# Reading a nanobody's interface with a cysteine proteinase inhibitor

The starting design is a nanobody modelled against a cysteine proteinase inhibitor from flowering plants.

Target: MASGGWQPIVAAENDKEVEDIGKFAVEEHNKEANAGLSFVRVVGGRTQVVAGVNYDLTISARDTAGVTGTYEARVWVKAWENFKKLTSFKRLY

Starting design: QVQLQESGGGLVQPGGSLRLSCAASGLTSRIFAMGWFRQAPGKEREFVAMIIWSSGETDYADSVKGRFTISRDNGKNTVYLQMDSLKPEDTAVYYCAAFLRRGNFSVPSLKNASWGQGTQVTVSS

The two are predicted to dock like this:
């Protein structure tokens, strides 16, 4: 199968593995963009089966001024290689 | 719970071939991916090859690309590792691994793994 469809993550806000991926995304964004976002929580997301799993997460994070924003992050994960890569990060609101 | 049984290891000369098999039993409906790792003496266990159950997509460590082929049996929960052009550095215990989906979540879990007991592969002249 060349690509899998996207599937919603049930109860993403309560999933520790999804939370860890969200924290990774904020940390990697901070390094790449020299930003200072503080992770708040995962609001929701979806997954896609590829050579691994693509996560498309909606994340709440606080900027250095204390303003909470909503962000979209994509992370490609291959657990068998202990691999995670942030592939996009953008503010939604 | 998933139980894994490897077979097919042995002693071969450099340039030779072996085919490893791994049969899964138990809660096999939860399998997300199956594949192979290896561990040489004094080294950490390293990834070799993986096949994703839903899509059939494969992934390989760079050191084995072009020489090893992972496949699965249709209608069985069995994976194979065809190892060609074997080199002395391929000598290791080869472990089958199965990565499982979590409970009632539709999200596949990449942290959960079941392991086989391992099968020795020795490549020596």
């Amino acid at each position: 199968m060349a690509s899998g469809g996207w599937q919603p993550i049930v109860a993403a806000e309560n999933d520790k593995e999804v939370e860890d991926i969200g924290k990774f995304a904020v940390e990697e964004h901070n390094k790449e963009a020299n930003a200072g976002l503080s992770f708040v929580r995962v609001v929701g997301g979806r997954t896609q089966v590829v050579a691994g799993v693509n996560y498309d997460l909606t994340i709440s994070a606080r900027d250095t001024a204390g303003v909470t924003g909503t962000y979209e992050a994509r992370v490609w994960v291959k657990a068998w290689e202990n691999f995670k890569k942030l592939t996009s990060f953008k503010r939604l609101y | 719970q998933v139980q894994l049984q490897e077979s097919g290891g042995g002693l071969v000369q450099p340039g030779g071939s072996l085919r490893l098999s791994c049969a899964a039993s138990g809660l096999t409906s939860r399998i997300f991916a199956m594949g192979w790792f290896r561990q040489a003496p004094g080294k950490e266990r390293e990834f070799v090859a993986m096949i994703i159950w839903s899509s059939g997509e494969t992934d390989y460590a760079d050191s084995v690309k072009g020489r090893f082929t992972i496949s699965r049996d249709n209608g069985k929960n069995t994976v194979y590792l065809q190892m060609d052009s074997l080199k002395p550095e391929d000598t290791a215990v080869y472990y089958c691994a199965a990565f499982l989906r979590r409970g009632n979540f539709s999200v596949p879990s990449l942290k959960n793994a079941s392991w086989g007991q391992g099968t020795q592969v020795t490549v020596s002249s």

Numbering runs sequentially along each chain, not by an antibody scheme. The binder's F32, F37, F47, M50, I52 and F99 surround target W80. Binder D59 pairs with target K78, while in CDR3, R102 forms salt bridges with target D15 and E17.

All structures and binding changes here are computed, and none is confirmed by measurement. Each mutant is built on and compared with the best so far, called the working design.

## Around target W80

Would F to M at position 32, with S to V at 55, weaken binding?

Result: Yes, weaker binding is predicted, with no reliable pose. In CDR1, F32 rests against target V49, V53 and W80, where flexible methionine may fit less snugly. S55, in CDR2, has no lasting contact to lose.

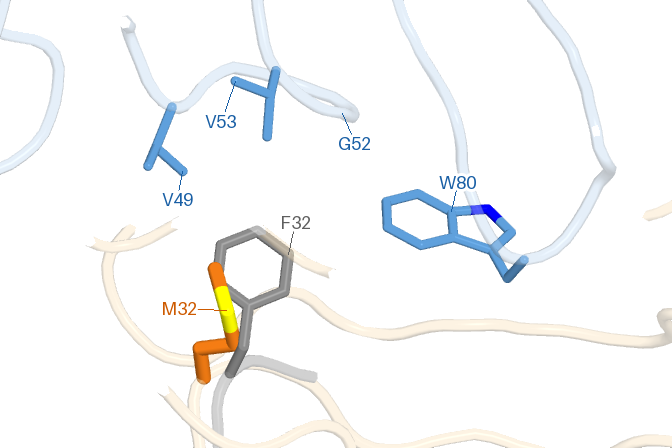
F to M at 32 beside target V49, V53 and W80, with the old side chain gray, the new orange and the target blue. Each close-up shows one of several predicted models, with close polar atoms joined by dashes; the text follows the consensus of the predictions, so the two can differ.

How do S to L at position 55 and F to Y at 99 affect complex formation?

Result: It is predicted to be strongly favoured, and this becomes the working design. L55 reaches target A2, S3, V49 and V50, plausibly burying surface that serine leaves open. Y99, in CDR3, keeps target W80 and adds A79. Either replacement or both may be responsible.

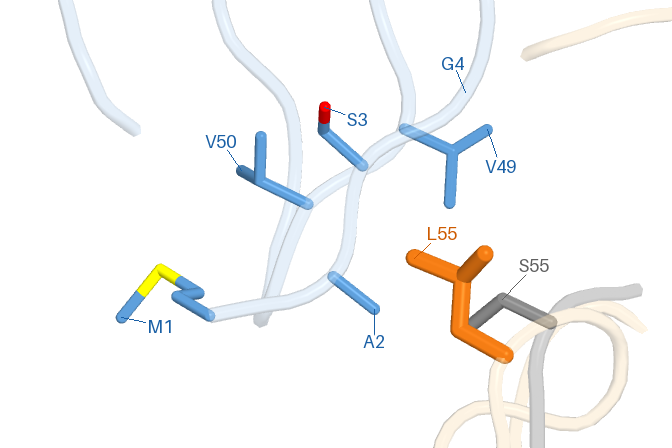
S to L at 55 with target A2, S3, V49 and V50.

What is the verdict on Y to F at position 99 and R to Y at 102?

Result: Very unfavourable, with much weaker predicted binding and an uncertain pose. Position 99 loses its hydroxyl, and 102 loses the positive charge that complements target D15 and E17.

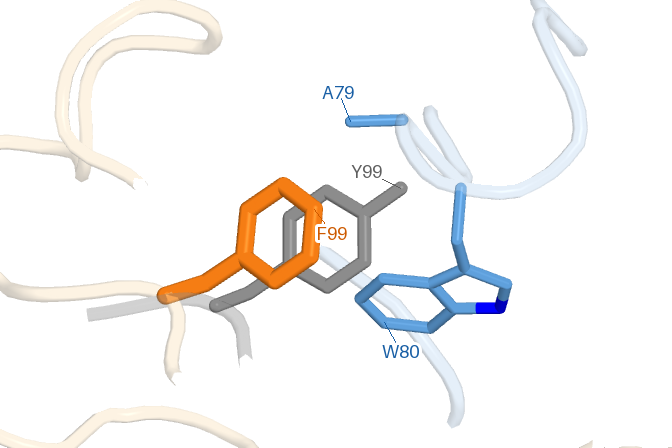
Y to F at 99 with target A79 and W80.

Would P to A at position 108 and L to N at 110, both in CDR3, reduce binding?

Result: Yes, the model expects less. A108 keeps target V53 and adds V77 and a backbone hydrogen bond to Y55. But N110 gives up leucine's hold on target E17 and I21 for A79, suggesting that a polar amide suits this spot poorly.

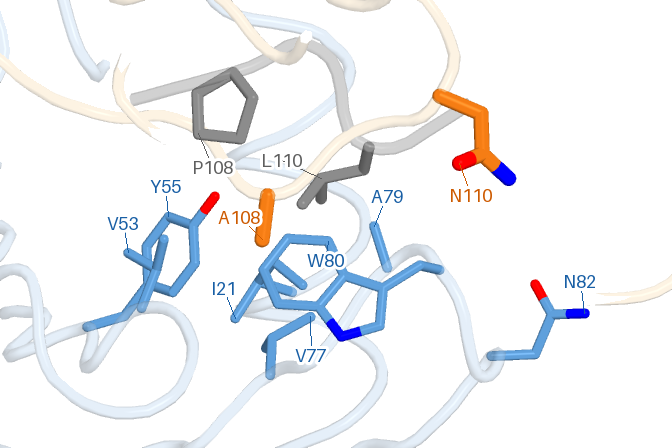
P to A at 108 and L to N at 110 with target I21, V53, Y55, V77 and A79.

What do D to E at position 59 and Y to F at 99 do to the complex?

Result: It is predicted to be strongly disfavoured, and no dependable pose emerges. D59, in CDR2, bonds with target K78 and W80 but lies near negative E81, so a longer acid might worsen repulsion. Losing the Y99 hydroxyl is again a suspect.

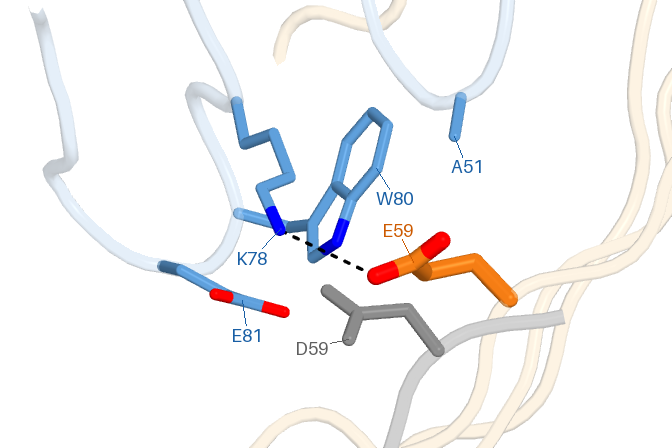
D to E at 59 with target K78, W80 and E81.

How should we judge I to F at position 52 and L to W at 110?

Result: Very unfavourable for predicted binding. F52 spreads across target V49 to G52, and W110 leaves I21 for the area around V53 and W80. Binder F32 and A33 both lose target W80, so the larger rings may crowd out existing packing.

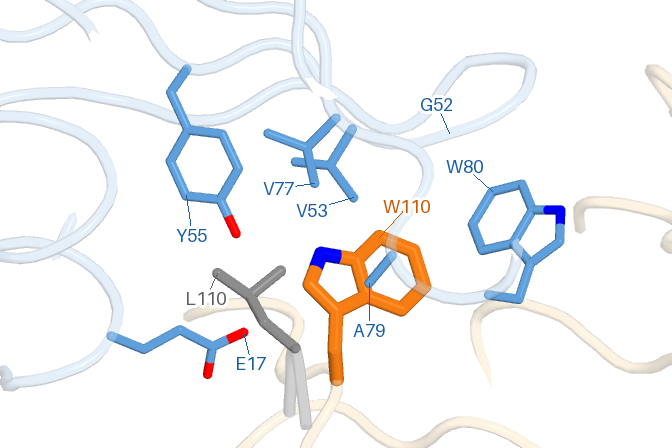
L to W at 110 with target E17, V53, V77 and W80.

## CDR3 and the target's N-terminal stretch

Would Y to W at position 99 and N to L at 104 bind less well?

Result: Yes, far less well in the prediction, with the pose in doubt. N104 only grazes target V10, so the likelier problem is tryptophan's bulk where Y99 meets target A79 and W80.

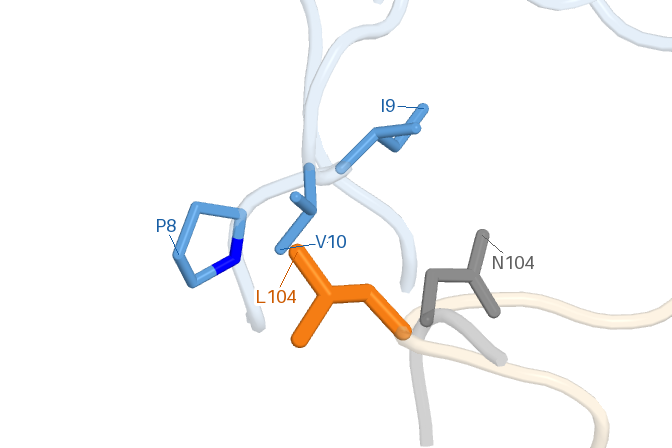
N to L at 104 near target P8, I9 and V10, with the mutant laid onto the earlier pose.

What follows from A to F at position 33 and V to Q at 107?

Result: Complex formation is predicted to be disfavoured. F33 keeps target W80 and adds G52, but neighbouring F32 loses W80. Q107 trades packing on target T47 and V53 for hydrogen bonds to D15 and Y55, which may not repay the cost of shedding water.

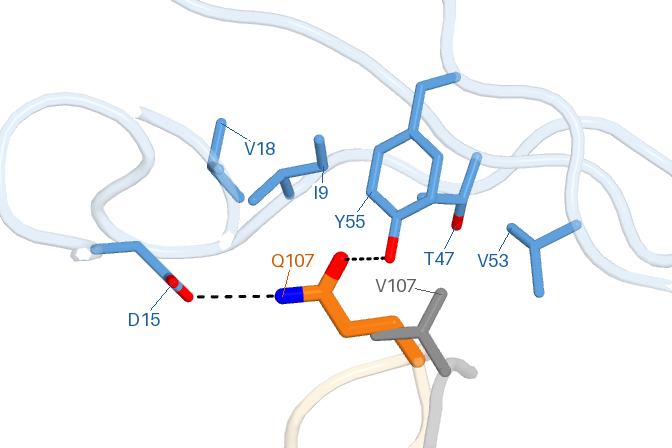
V to Q at 107 with target D15, T47, V53 and Y55.

What is the verdict on F to M at position 105 and S to D at 106?

Result: Favourable, as predicted binding improves, and both join the working design. F105 has no lasting contact, whereas M105 settles against target I9, a natural hydrophobic partner. D106 only brushes target Q7, which serine lies against, and V49. The contacts do not reveal its contribution.

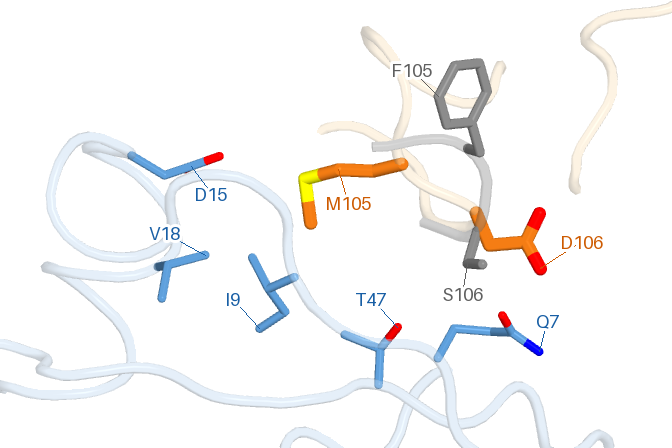
F to M at 105 and S to D at 106 with target Q7 and I9.

## CDR2 and its neighbours

Would L to S at position 55 and D to M at 59 weaken binding?

Result: Yes, a large drop is predicted. Serine abandons leucine's patch on target A2, S3, V49 and V50, and binder E57 loses target A2. M59 exchanges aspartate's polar bonds for packing on target A51 and W80.

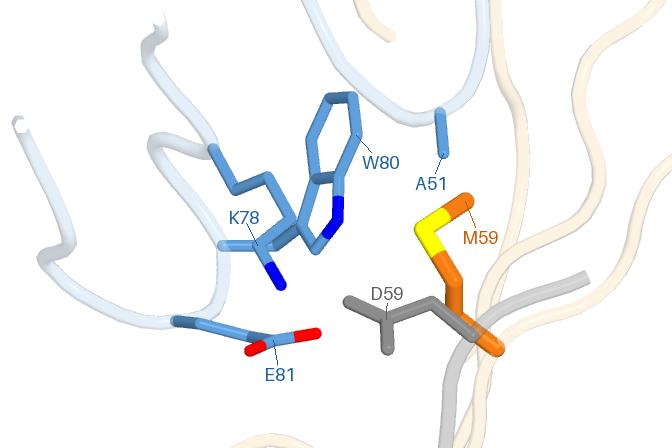
D to M at 59 with target A51, K78, W80 and E81.

How does the complex respond to E to I at position 57 and D to M at 59?

Result: It is predicted to be about unaffected, so the working design stays. I57 loses the hydrogen bond to target A2's backbone but lies against A2, V50 and A51, perhaps compensating. M59 again meets target A51 and W80. Its tolerance here points to losing L55 as the previous mutant's problem.

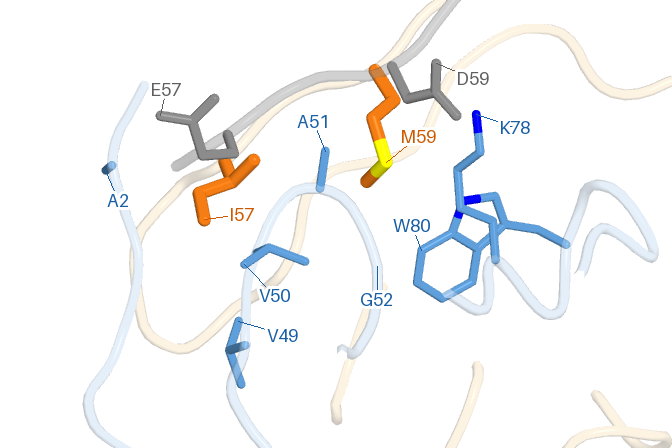
E to I at 57 and D to M at 59 with target A2, V50, A51 and W80.

How do E to D at position 57 and D to N at 106 fare?

Result: Poorly, with much weaker binding expected. D57 seems too short to hold target A2 and only skims V50 and A51. N106 drops the negative charge and the faint contact with target Q7.

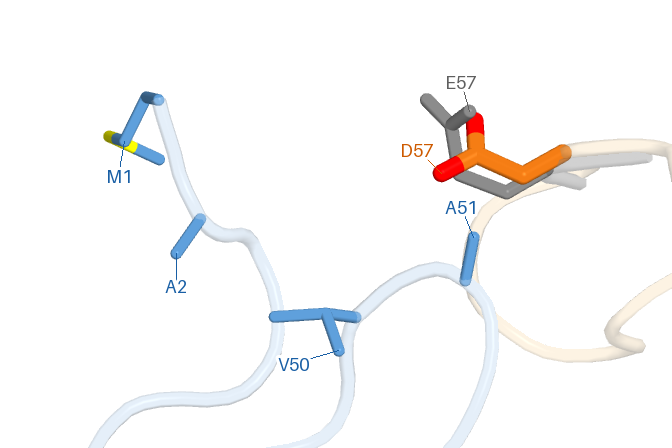
E to D at 57 with target A2, V50 and A51.

Would I to L at position 52 and Y to H at 99 lower affinity?

Result: Yes, sharply, the model predicts. L52 keeps target W80 but loses A51. H99 still meets target A79 and W80, though with a smaller, more polar ring. Binder F32, L55 and E57 also lose contacts, suggesting a looser fit.

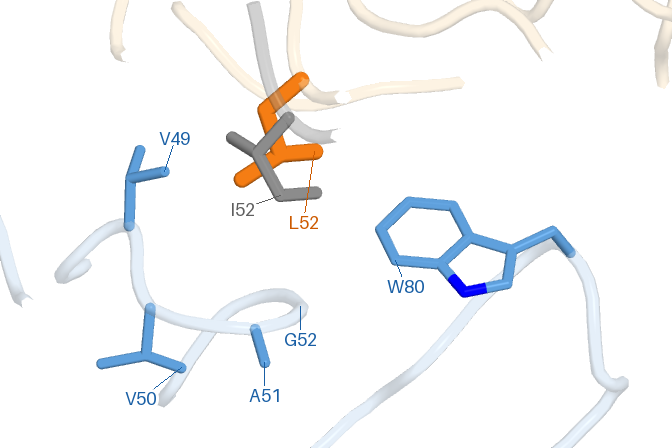
I to L at 52 with target A51 and W80.

What do D to M at position 59 and G to P at 103 mean for the complex?

Result: It is predicted to be favoured, and both enter the working design. M59 lies against target A51, K78 and W80, giving up a salt bridge but removing an acid near E81. Position 103 makes no lasting contact either way, though proline may stiffen CDR3. Their shares cannot be separated.

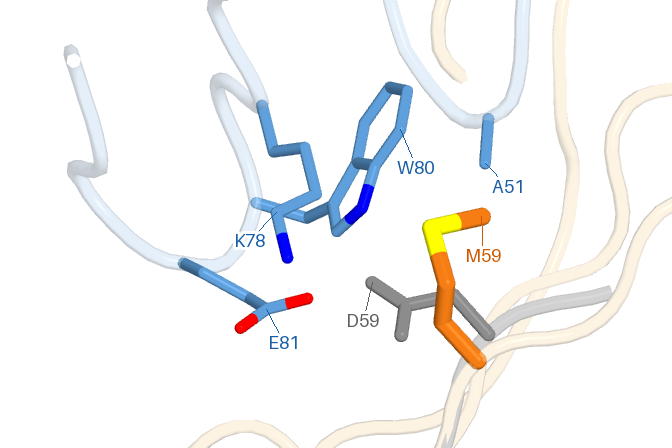
D to M at 59 with target A51, K78, W80 and E81.

## Position 54 and CDR3

What is the verdict on S to V at position 54 and R to I at 102?

Result: Very unfavourable in the prediction, which finds no trustworthy pose. S54 only brushes target V49. Isoleucine cannot reproduce arginine's salt bridges to target D15 and E17, a likely cost.

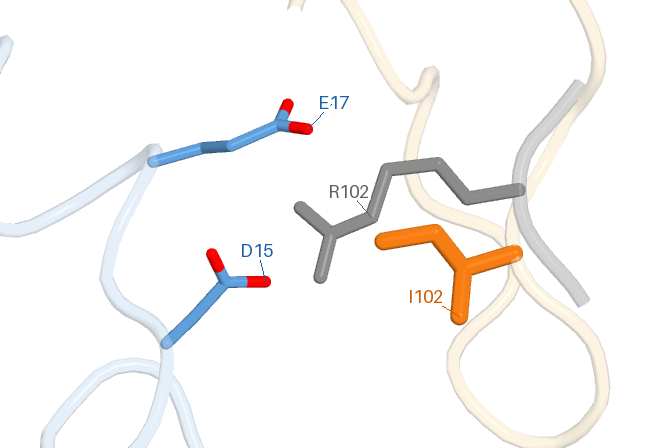
R to I at 102 with target D15 and E17.

Would S to N at position 54 and Y to M at 99 bind less well?

Result: Yes, much less well as modelled. Neither new residue holds the target, the pose shifts, and binder F32 and A33 lose target W80. The ring at 99 may help seat this cluster.

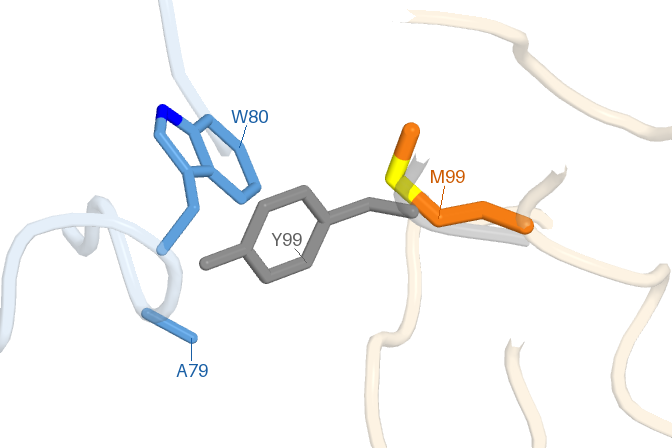
Y to M at 99 with target A79 and W80.

How do S to G at position 54 and D to S at 106 affect complex formation?

Result: It is predicted to be strongly disfavoured. S106 gains target I9 and V10, but G54 only grazes S3, and binder L55 loses target A2, V49 and V50. Glycine may loosen the loop that positions that leucine.

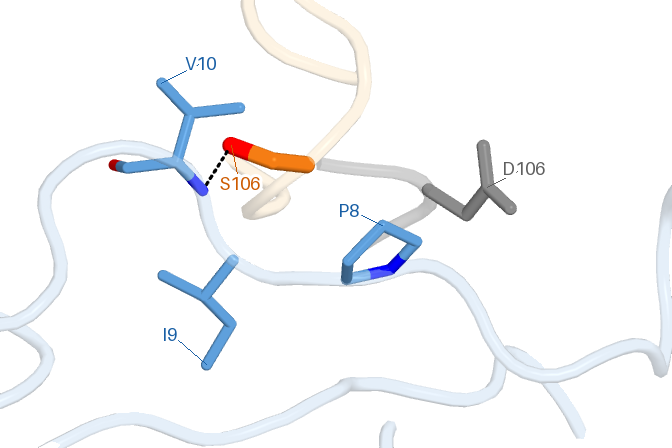
D to S at 106 near target P8, I9 and V10, with the old binder laid onto the new pose.

## What this target wants

The best design carries L55, M59, Y99, P103, M105 and D106. It has a confidently modelled interface and is predicted to bind far better than the start.

Final design: QVQLQESGGGLVQPGGSLRLSCAASGLTSRIFAMGWFRQAPGKEREFVAMIIWSLGETMYADSVKGRFTISRDNGKNTVYLQMDSLKPEDTAVYYCAAYLRRPNMDVPSLKNASWGQGTQVTVSS

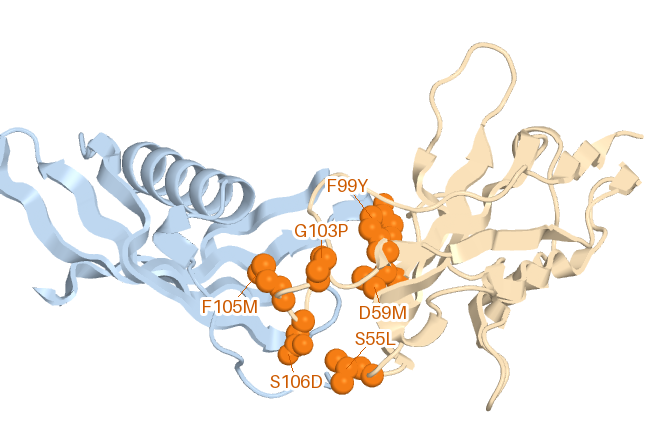
The whole final complex, with the target pale blue, the binder pale orange and side chains that differ from the start as orange spheres.

The predictions favor a hydrophobic enclosure for target W80, built from binder F32, A33, F37, F47, M50, I52, M59 and Y99. They also favor leucine at 55 against target V49 and V50, a side chain at 57 that reaches target A2, and methionine at 105 against target I9. Arginine at 102 complements target D15 and E17, while moderately sized nonpolar residues at 107 and 110 cover target V53 and I21.

They argue against large rings at 33, 52 and 110, polar amides at 107 and 110, a short acid at 57, and replacing S54, Y99, R102 or D106. Because replacements come in pairs, each preference is an inference. Throughout, new contacts tend not to pay when they displace established packing.